# A nanobody against a Pararobbsia DUF2795 protein

The starting design is a nanobody that rests mainly through its CDR3 loop, with help from CDR2, on a DUF2795 domain-containing protein from Pararobbsia. All structures and binding effects described here are computed, not measured.

Target sequence: MSDHRDKRASRPAHSSASRGTRLPNPIEVQKALGGLAYPASKRALVECARARGAKHEIVSTLDQLPDGDYVGPAAISRAMGKLWH

Starting nanobody: DVQLVESGGGSVQAGGSLRLSCAASGKTFRIQAMGWFRQAPGKEREGVAAGMTGGGLTYYADSVKGRFTVSLDNAENTVYLQMNSLKPEDTALYYCAAADFPGFLTISREFYDYWGQGTQVTVSS

Predicted complex (target, then binder):
């Protein structure tokens, strides 16, 4: 069951007003994704974070990212910035 | 700023092939990815395939994997879509799109900043 767009850990980000209030600590995100090989799909981000024992809010935020291939950590940060503000 | 012009649409029988082209002009240095979207009557515009201008990375909708191939000619700022084994459900208006978003390849339309006017593909049974 690899394709379902499960929209949410707890709650989807608010539409245009959802930015900033849900963005996790960037250093904690970086730690959650340590050792990940790039490019990586959204699913790979979530699986890596889970395997490393990341907090639920970090896993939830990664799961809300759009589907696609992320070339590196900077792209993940940019996508979060675009979607959360 | 960036202009996109599609070509290559037309009518074909099921099982046939078509090749779409899209040339970008203007401030093409902004373009990080180019891709193809389509909209059938009564449906929302959906992503089909995309490629990064700076790498060999491509991304496809599940419905077209194995049948469609996206490729980019970076020197000409042109993206192509080779469509093989066409089916009636591939009938749609096909749009070229370009993204100014580094390091993330997607077919989610909200990441695409520049759009062409579309070229029609009709596949009859």
């Amino acid at each position: 069951m690899s394709d379902h767009r499960d929209k949410r850990a707890s709650r989807p980000a608010h539409s245009s007003a959802s930015r900033g209030t849900r963005l996790p600590n960037p250093i904690e995100v970086q730690k959650a994704l340590g050792g990940l090989a790039y490019p990586a799909s959204k699913r790979a981000l979530v699986e890596c974070a889970r395997a490393r024992g990341a907090k639920h809010e970090i896993v939830s935020t990664l799961d809300q990212l759009p589907d696609g291939d992320y070339v590196g950590p900077a792209a993940i940060s940019r996508a979060m910035g675009k979607l959360w503000h | 700023d960036v202009q996109l012009v599609e070509s290559g649409g037309g009518s074909v029988q099921a099982g046939g092939s078509l090749r779409l082209s899209c040339a970008a002009s203007g401030k093409t240095f902004r373009i990080q990815a180019m891709g193809w979207f389509r909209q059938a009557p009564g449906k929302e515009r959906e992503g089909v395939a995309a490629g990064m201008t700076g790498g060999g990375l491509t991304y496809y909708a599940d419905s077209v994997k194995g049948r469609f191939t996206v490729s980019l000619d970076n020197a000409e700022n042109t993206v192509y879509l080779q469509m093989n084994s066409l089916k009636p459900e591939d009938t749609a208006l096909y749009y070229c799109a370009a993204a100014d978003f580094p390091g993330f390849l997607t077919i989610s339309r909200e990441f695409y900043d520049y759009w062409g006017q579309g070229t029609q593909v009709t596949v009859s049974s």

Numbering runs sequentially along each chain, without an antibody scheme. The site comprises a target loop, Pro66 to Val71, and a neighbouring helix bearing Arg78, Ala79, Lys82 and Leu83. The binder's CDR3 hydrogen-bonds to the loop and lays phenylalanines against both features.

Each trial is compared with the parent, the best design so far, and its substitutions are kept only if it improves on that parent.

## Trial 1: P102E and F111W

Are P102E and F111W together a gain, a loss or a wash?

Prediction: A loss.

In CDR3, Glu102 keeps the backbone hydrogen bond to target Arg78 but gives up proline's packing there. Trp111 still meets target Pro66 and Lys82, trading Leu83 for Ala79, which binder Phe101 no longer reaches. The larger ring may disturb the fit along the helix in this setting.

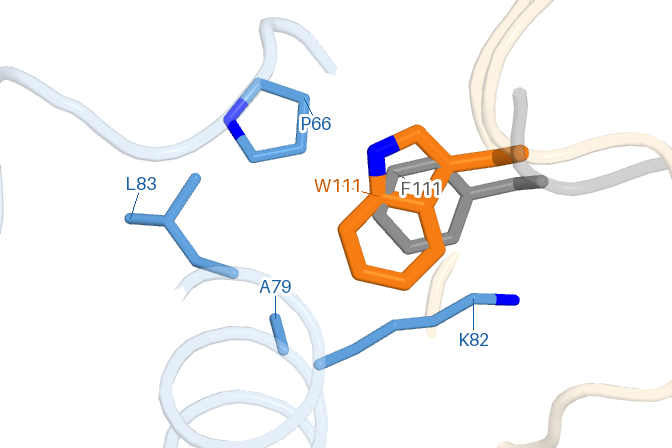
F111W beside target Pro66, Ala79, Lys82 and Leu83, with the old side chain gray, the new one orange and the target blue. Dashes in these pictures mark polar contacts in a single prediction; only those that persist from model to model count as bonds in the text.

## Trial 2: F101H and G103Y

Should F101H and G103Y go into affinity maturation?

Prediction: No; they seem to undermine binding severely.

The model cannot place this variant reliably. In the parent, Phe101 covers target Arg78, Ala79 and Lys82, while Gly103 bonds backbone to backbone with target Val71. Histidine offers less nonpolar surface, and tyrosine may distort the glycine's backbone geometry.

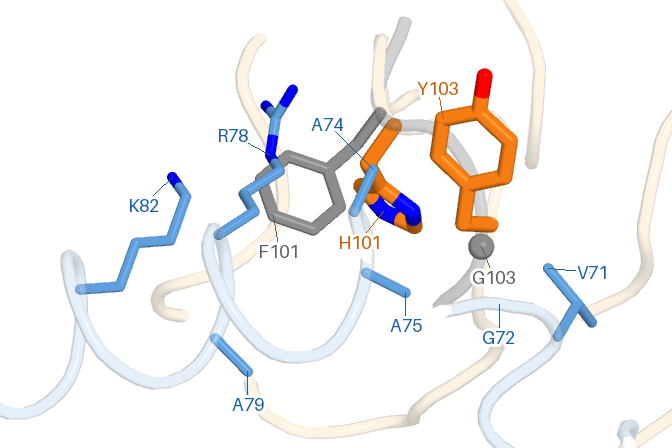
G103Y and F101H near target Val71, Ala75, Arg78, Ala79 and Lys82.

## Trial 3: G103E and F104Y

Is complex formation favoured or disfavoured by G103E and F104Y?

Prediction: Strongly disfavoured.

No dependable complex emerges. The parent's Phe104 lies along the target loop from Pro66 to Tyr70. An added hydroxyl might lack a partner there, but replacing the neighbouring glycine could equally be responsible.

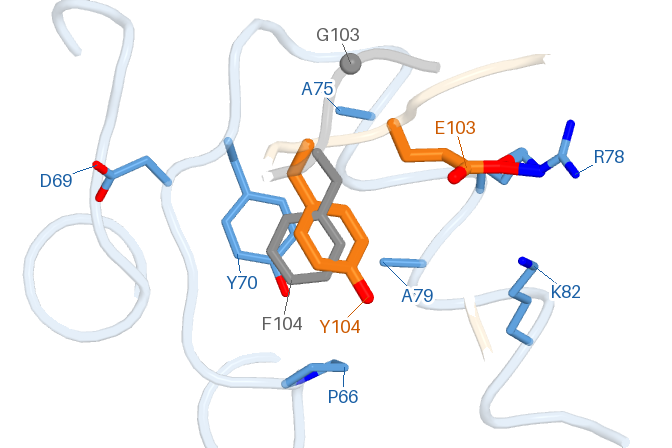
F104Y and G103E near target Pro66, Asp69, Tyr70 and Arg78.

## Trial 4: L57Y, G103D and E110W

Are L57Y, G103D and E110W favourable or unfavourable for binding?

Prediction: Unfavourable.

In CDR2, Tyr57 settles against target Pro39, which leucine only grazed. Asp103 keeps the Val71 backbone bond and adds a salt bridge to target Arg78. Trp110 exchanges a faint contact with target Lys82 for Ser10 and Arg11. However, the binder shifts, and its Phe101 loses Ala79. New contacts need not add up to a better interface.

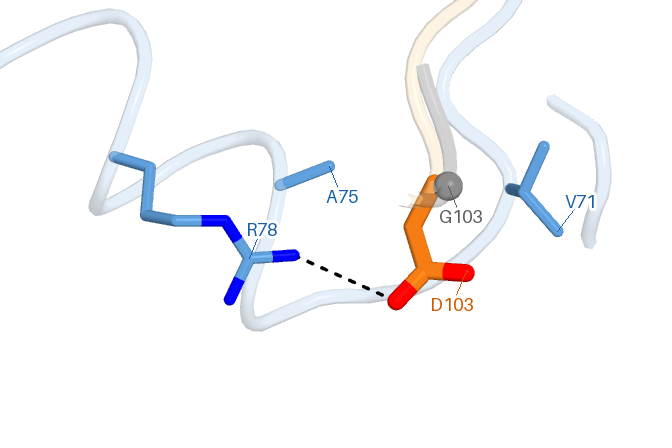
G103D with target Val71, Ala75 and Arg78, the old binder laid onto the new pose.

## Trial 5: P102L, G103P and L105R

What about P102L, G103P and L105R: gain, loss or wash?

Prediction: A large loss.

The binding arrangement becomes uncertain. In the parent, these CDR3 positions make backbone hydrogen bonds with target Arg78, Val71 and Asp69, respectively. Proline has no amide hydrogen and restricts the chain, so moving it along by one position may reshape this segment.

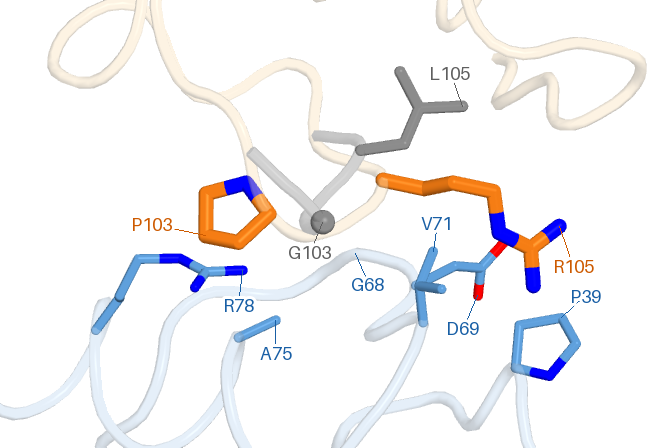
G103P and L105R laid onto the parent's pose, near target Asp69, Val71 and Arg78.

## Trial 6: P102Q and G103L

Do P102Q and G103L belong in a maturation round?

Prediction: No; binding looks much weaker.

The variant finds no convincing position on the target. Proline followed by glycine often forms a tight turn, and replacing both may spoil the shape that presents the binder's backbone to target Arg78 and Val71.

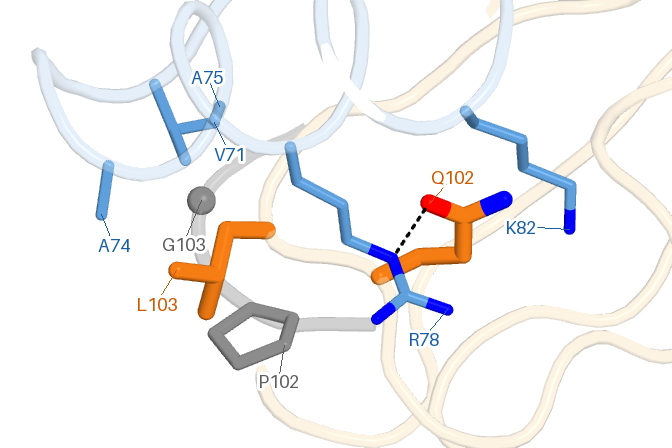
G103L and P102Q near target Val71, Ala75, Arg78 and Lys82.

## Trial 7: L57F, F104I and F111P

Do L57F, F104I and F111P favour or disfavour the complex?

Prediction: They disfavour it heavily.

No trustworthy model results. The binder's Leu57 was peripheral, but its Phe104 and Phe111 both contacted target Pro66. Proline probably cannot replace the ring that also reached target Lys82 and Leu83, and isoleucine, which branches near the backbone, may fit the loop poorly.

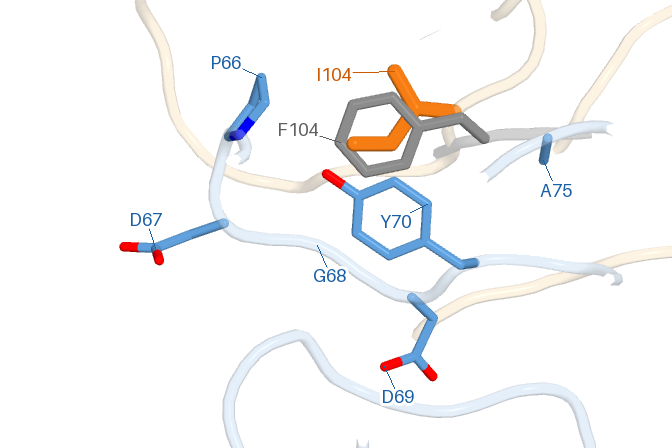
F104I beside target Pro66 to Tyr70 and Ala75.

## Trial 8: Y59F, F104I and T106N

Is the combination of Y59F, F104I and T106N favourable or unfavourable?

Prediction: Very unfavourable.

These conservative-looking substitutions leave the docking unresolved. In the parent, CDR2's Tyr59 rests on target Gly68 and Asp69, and CDR3's Thr106 hydrogen-bonds to the Asp67 backbone. Isoleucine at 104 is again suspect, although it is never tested alone.

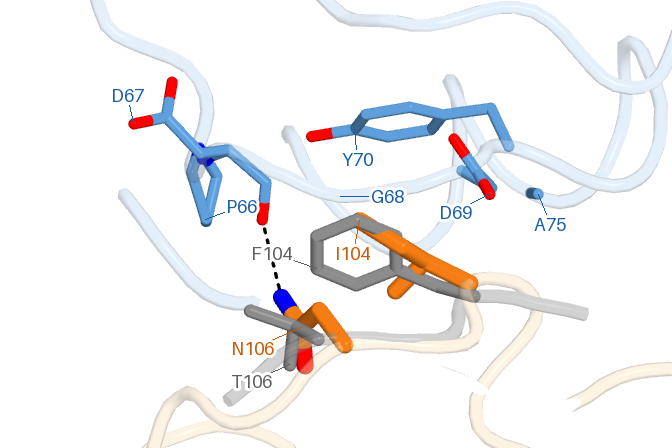
F104I and T106N beside target Pro66 to Tyr70 and Ala75.

## Trial 9: G103S and E110D

Would you call G103S with E110D a gain, a loss or a wash?

Prediction: A steep loss.

The model loses confidence in the complex. Binder Glu110 only brushed target Lys82, so suspicion falls on the glycine that bonded to Val71. Crowding alone is a poor explanation, since the larger aspartate keeps that bond in trial 4.

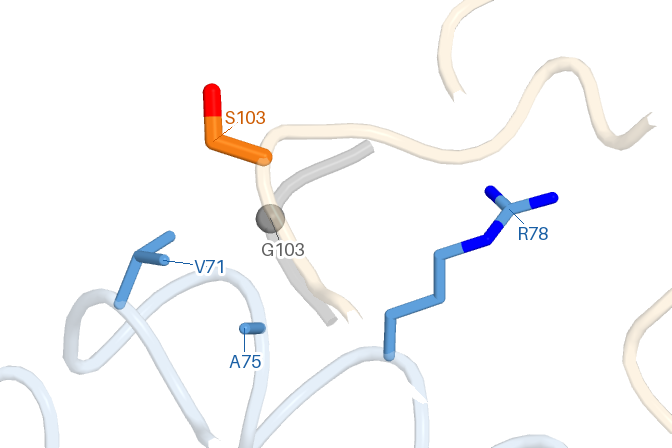
G103S beside target Val71, Ala75 and Arg78.

## Trial 10: M52I and Y59Q

Should M52I and Y59Q be taken into maturation?

Prediction: No; they appear to damage binding badly.

With only CDR2 altered, the binder has no reliable placement. Its flexible Met52 lay against target Val71, and its Tyr59 against Gly68 and Asp69. A stiffer isoleucine and a ringless glutamine may not reproduce that support.

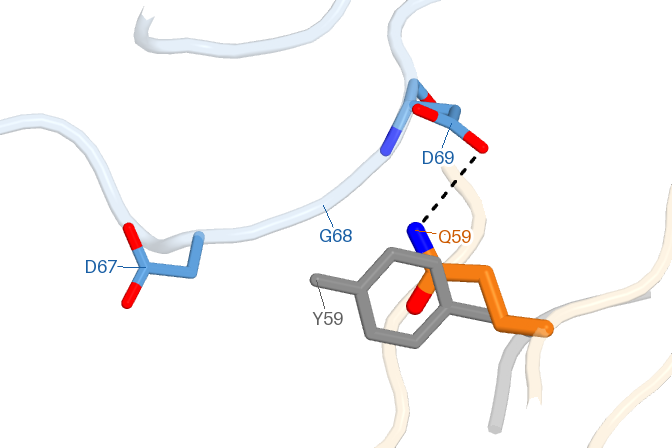
Y59Q beside target Asp67, Gly68 and Asp69.

## Trial 11: F101N, E110R and F111I

Is association favoured or disfavoured by F101N, E110R and F111I?

Prediction: Sharply disfavoured.

No credible binding mode remains. The binder loses both rings that covered the target helix, plausibly exposing Ala79 and Leu83. Arg110 also brings positive charge toward target Lys82, which could repel it.

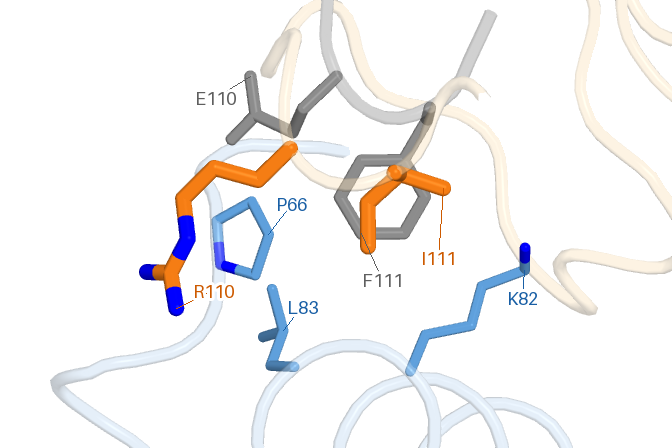
F111I and E110R near target Pro66, Lys82 and Leu83.

## Trial 12: M52K and L105V

For binding, are M52K and L105V favourable or unfavourable?

Prediction: Highly unfavourable.

The complex is poorly defined. Lysine puts a charge where the binder's methionine met the nonpolar target Val71. Binder Leu105 bonded to target Asp69 through its backbone, which valine could also do, so that contact does not explain the result.

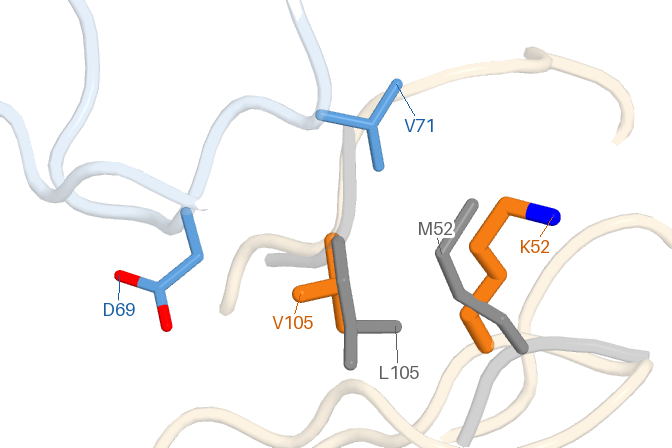
L105V and M52K beside target Asp69 and Val71.

## Trial 13: P102K and L105N

Gain, loss or wash for P102K and L105N?

Prediction: A heavy loss.

The model settles on no clear arrangement. Binder Lys102 may be repelled by target Arg78, and asparagine in place of leucine may less effectively support the backbone facing target Asp69.

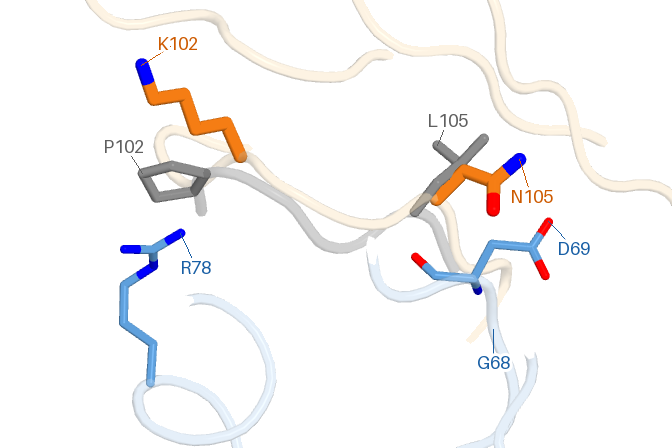
L105N and P102K laid onto the parent's pose, near target Gly68, Asp69 and Arg78.

## Trial 14: P102E, F104L and F111W

Should P102E, F104L and F111W advance to maturation?

Prediction: Yes; they seem to boost binding greatly.

Leu104 keeps target Pro66, Gly68 and Tyr70 while giving up phenylalanine's contacts with Asp67 and Asp69. Glu102 retains only the backbone bond to target Arg78. Trp111 adds target Ala79 to Pro66, Lys82 and Leu83, and binder Phe101 keeps Ala79 too.

This variant differs from trial 1 only by F104L, so leucine makes the difference in this background. Perhaps its smaller side chain lets the tryptophan settle beside target Pro66. All three substitutions enter the new parent.

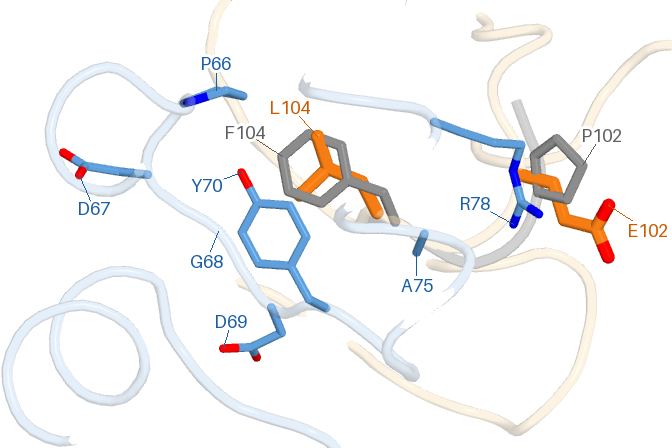
F104L and P102E near target Pro66 to Tyr70, Ala75 and Arg78.

## Trial 15: Y59P and F101W

Do Y59P and F101W favour or disfavour complex formation?

Prediction: They strongly disfavour it.

The binder's position becomes doubtful. Proline removes the CDR2 ring from target Gly68 and Asp69 and may distort its own strand. Tryptophan could be too bulky where binder Phe101 fitted against target Arg78, Ala79 and Lys82.

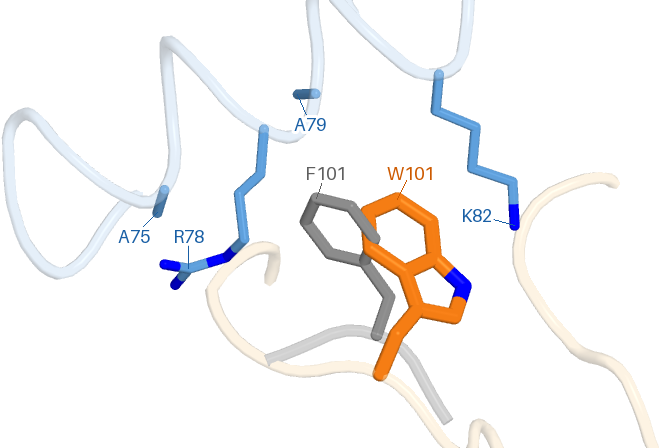
F101W laid onto the parent's pose, beside target Ala75, Arg78, Ala79 and Lys82.

## Trial 16: G55S and S108D

Are G55S and S108D favourable or unfavourable for binding?

Prediction: Favourable.

In CDR3, Asp108 sits against target Pro66, where serine only skimmed Pro66 and Asp67. Position 55 in CDR2 makes no lasting target contact before or after. The closer fit at 108 may help, but the substitutions are not tested separately. Both join the parent.

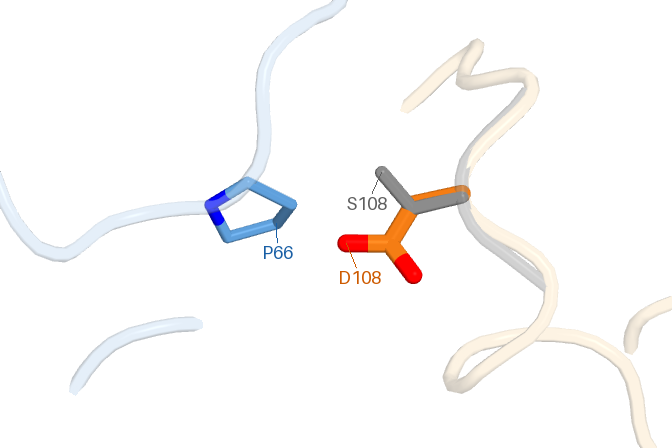
S108D beside target Pro66, the old binder laid onto the new pose.

## Trial 17: Y59V, T106R and D113Y

Do Y59V, T106R and D113Y amount to a gain, a loss or a wash?

Prediction: A major loss.

The variant cannot be docked with confidence. Valine removes the ring over target Gly68 and Asp69, and arginine may forfeit threonine's bond to the Asp67 backbone. Tyr113 removes a negative charge from the fringe of CDR3, near target Lys82.

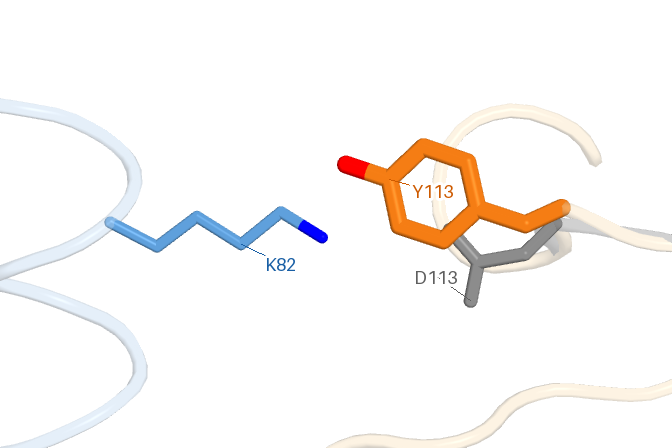
D113Y laid onto the parent's pose, beside target Lys82.

## Trial 18: M52I, Y59H and L104E

Do M52I, Y59H and L104E merit a place in maturation?

Prediction: No; binding appears far weaker.

No well-supported complex forms in the model. Glutamate puts a negative charge where binder Leu104 met target Pro66, Gly68 and Tyr70, close to the acidic Asp67 and Asp69. The CDR2 contacts with that loop may suffer as well.

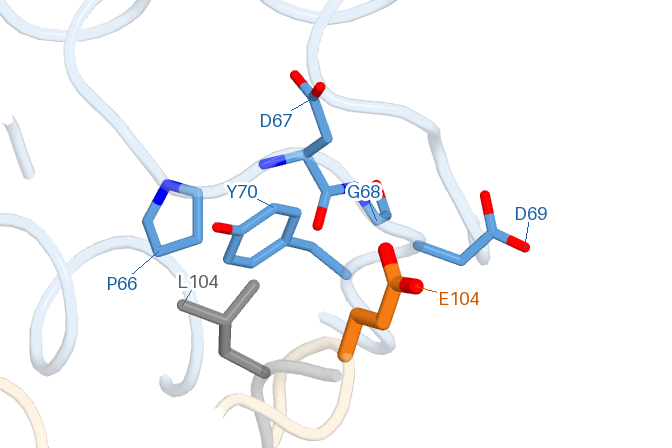
L104E beside target Pro66 to Tyr70.

## What this target wants

The best design comes from trial 16 and carries G55S, P102E, F104L, S108D and F111W. Its interface is confidently modelled, and it is predicted to bind far better than the start.

Final nanobody: DVQLVESGGGSVQAGGSLRLSCAASGKTFRIQAMGWFRQAPGKEREGVAAGMTGSGLTYYADSVKGRFTVSLDNAENTVYLQMNSLKPEDTALYYCAAADFEGLLTIDREWYDYWGQGTQVTVSS

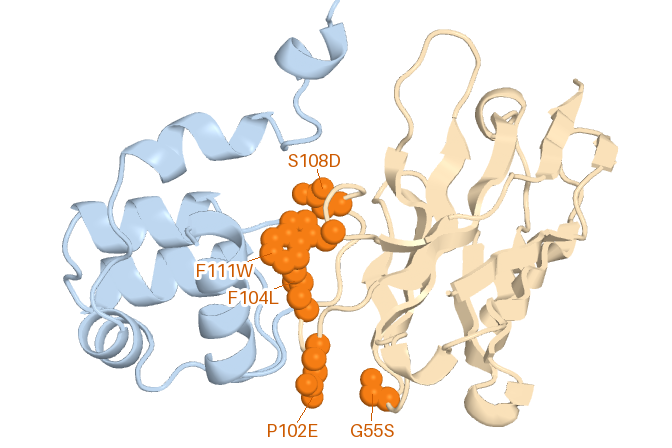
The final complex, target pale blue and binder pale orange, with side chains that differ from the start as orange spheres.

Along the target loop, the predictions favour a CDR3 that keeps its hydrogen bonds: Gly103 to Val71, Leu105 to Asp69 and Thr106 to Asp67. They favour a compact, nonpolar leucine at binder position 104, at least alongside Glu102 and Trp111, with Asp108 against target Pro66. Against the helix they favour aromatic rings, Phe101 and Trp111, while Glu102 keeps the backbone bond to target Arg78. From CDR2, the flexible, nonpolar Met52 and aromatic Tyr59 support the target loop, and Leu57 meets target Pro39.

The predictions argue against replacing the binder's Gly103, Met52, Tyr59, Phe101 or Leu105, against isoleucine, tyrosine or glutamate at 104, and against positive charge facing target Arg78 and Lys82. These warnings all come from combined substitutions, and trials 1 and 14 show how one neighbouring change can reverse a prediction.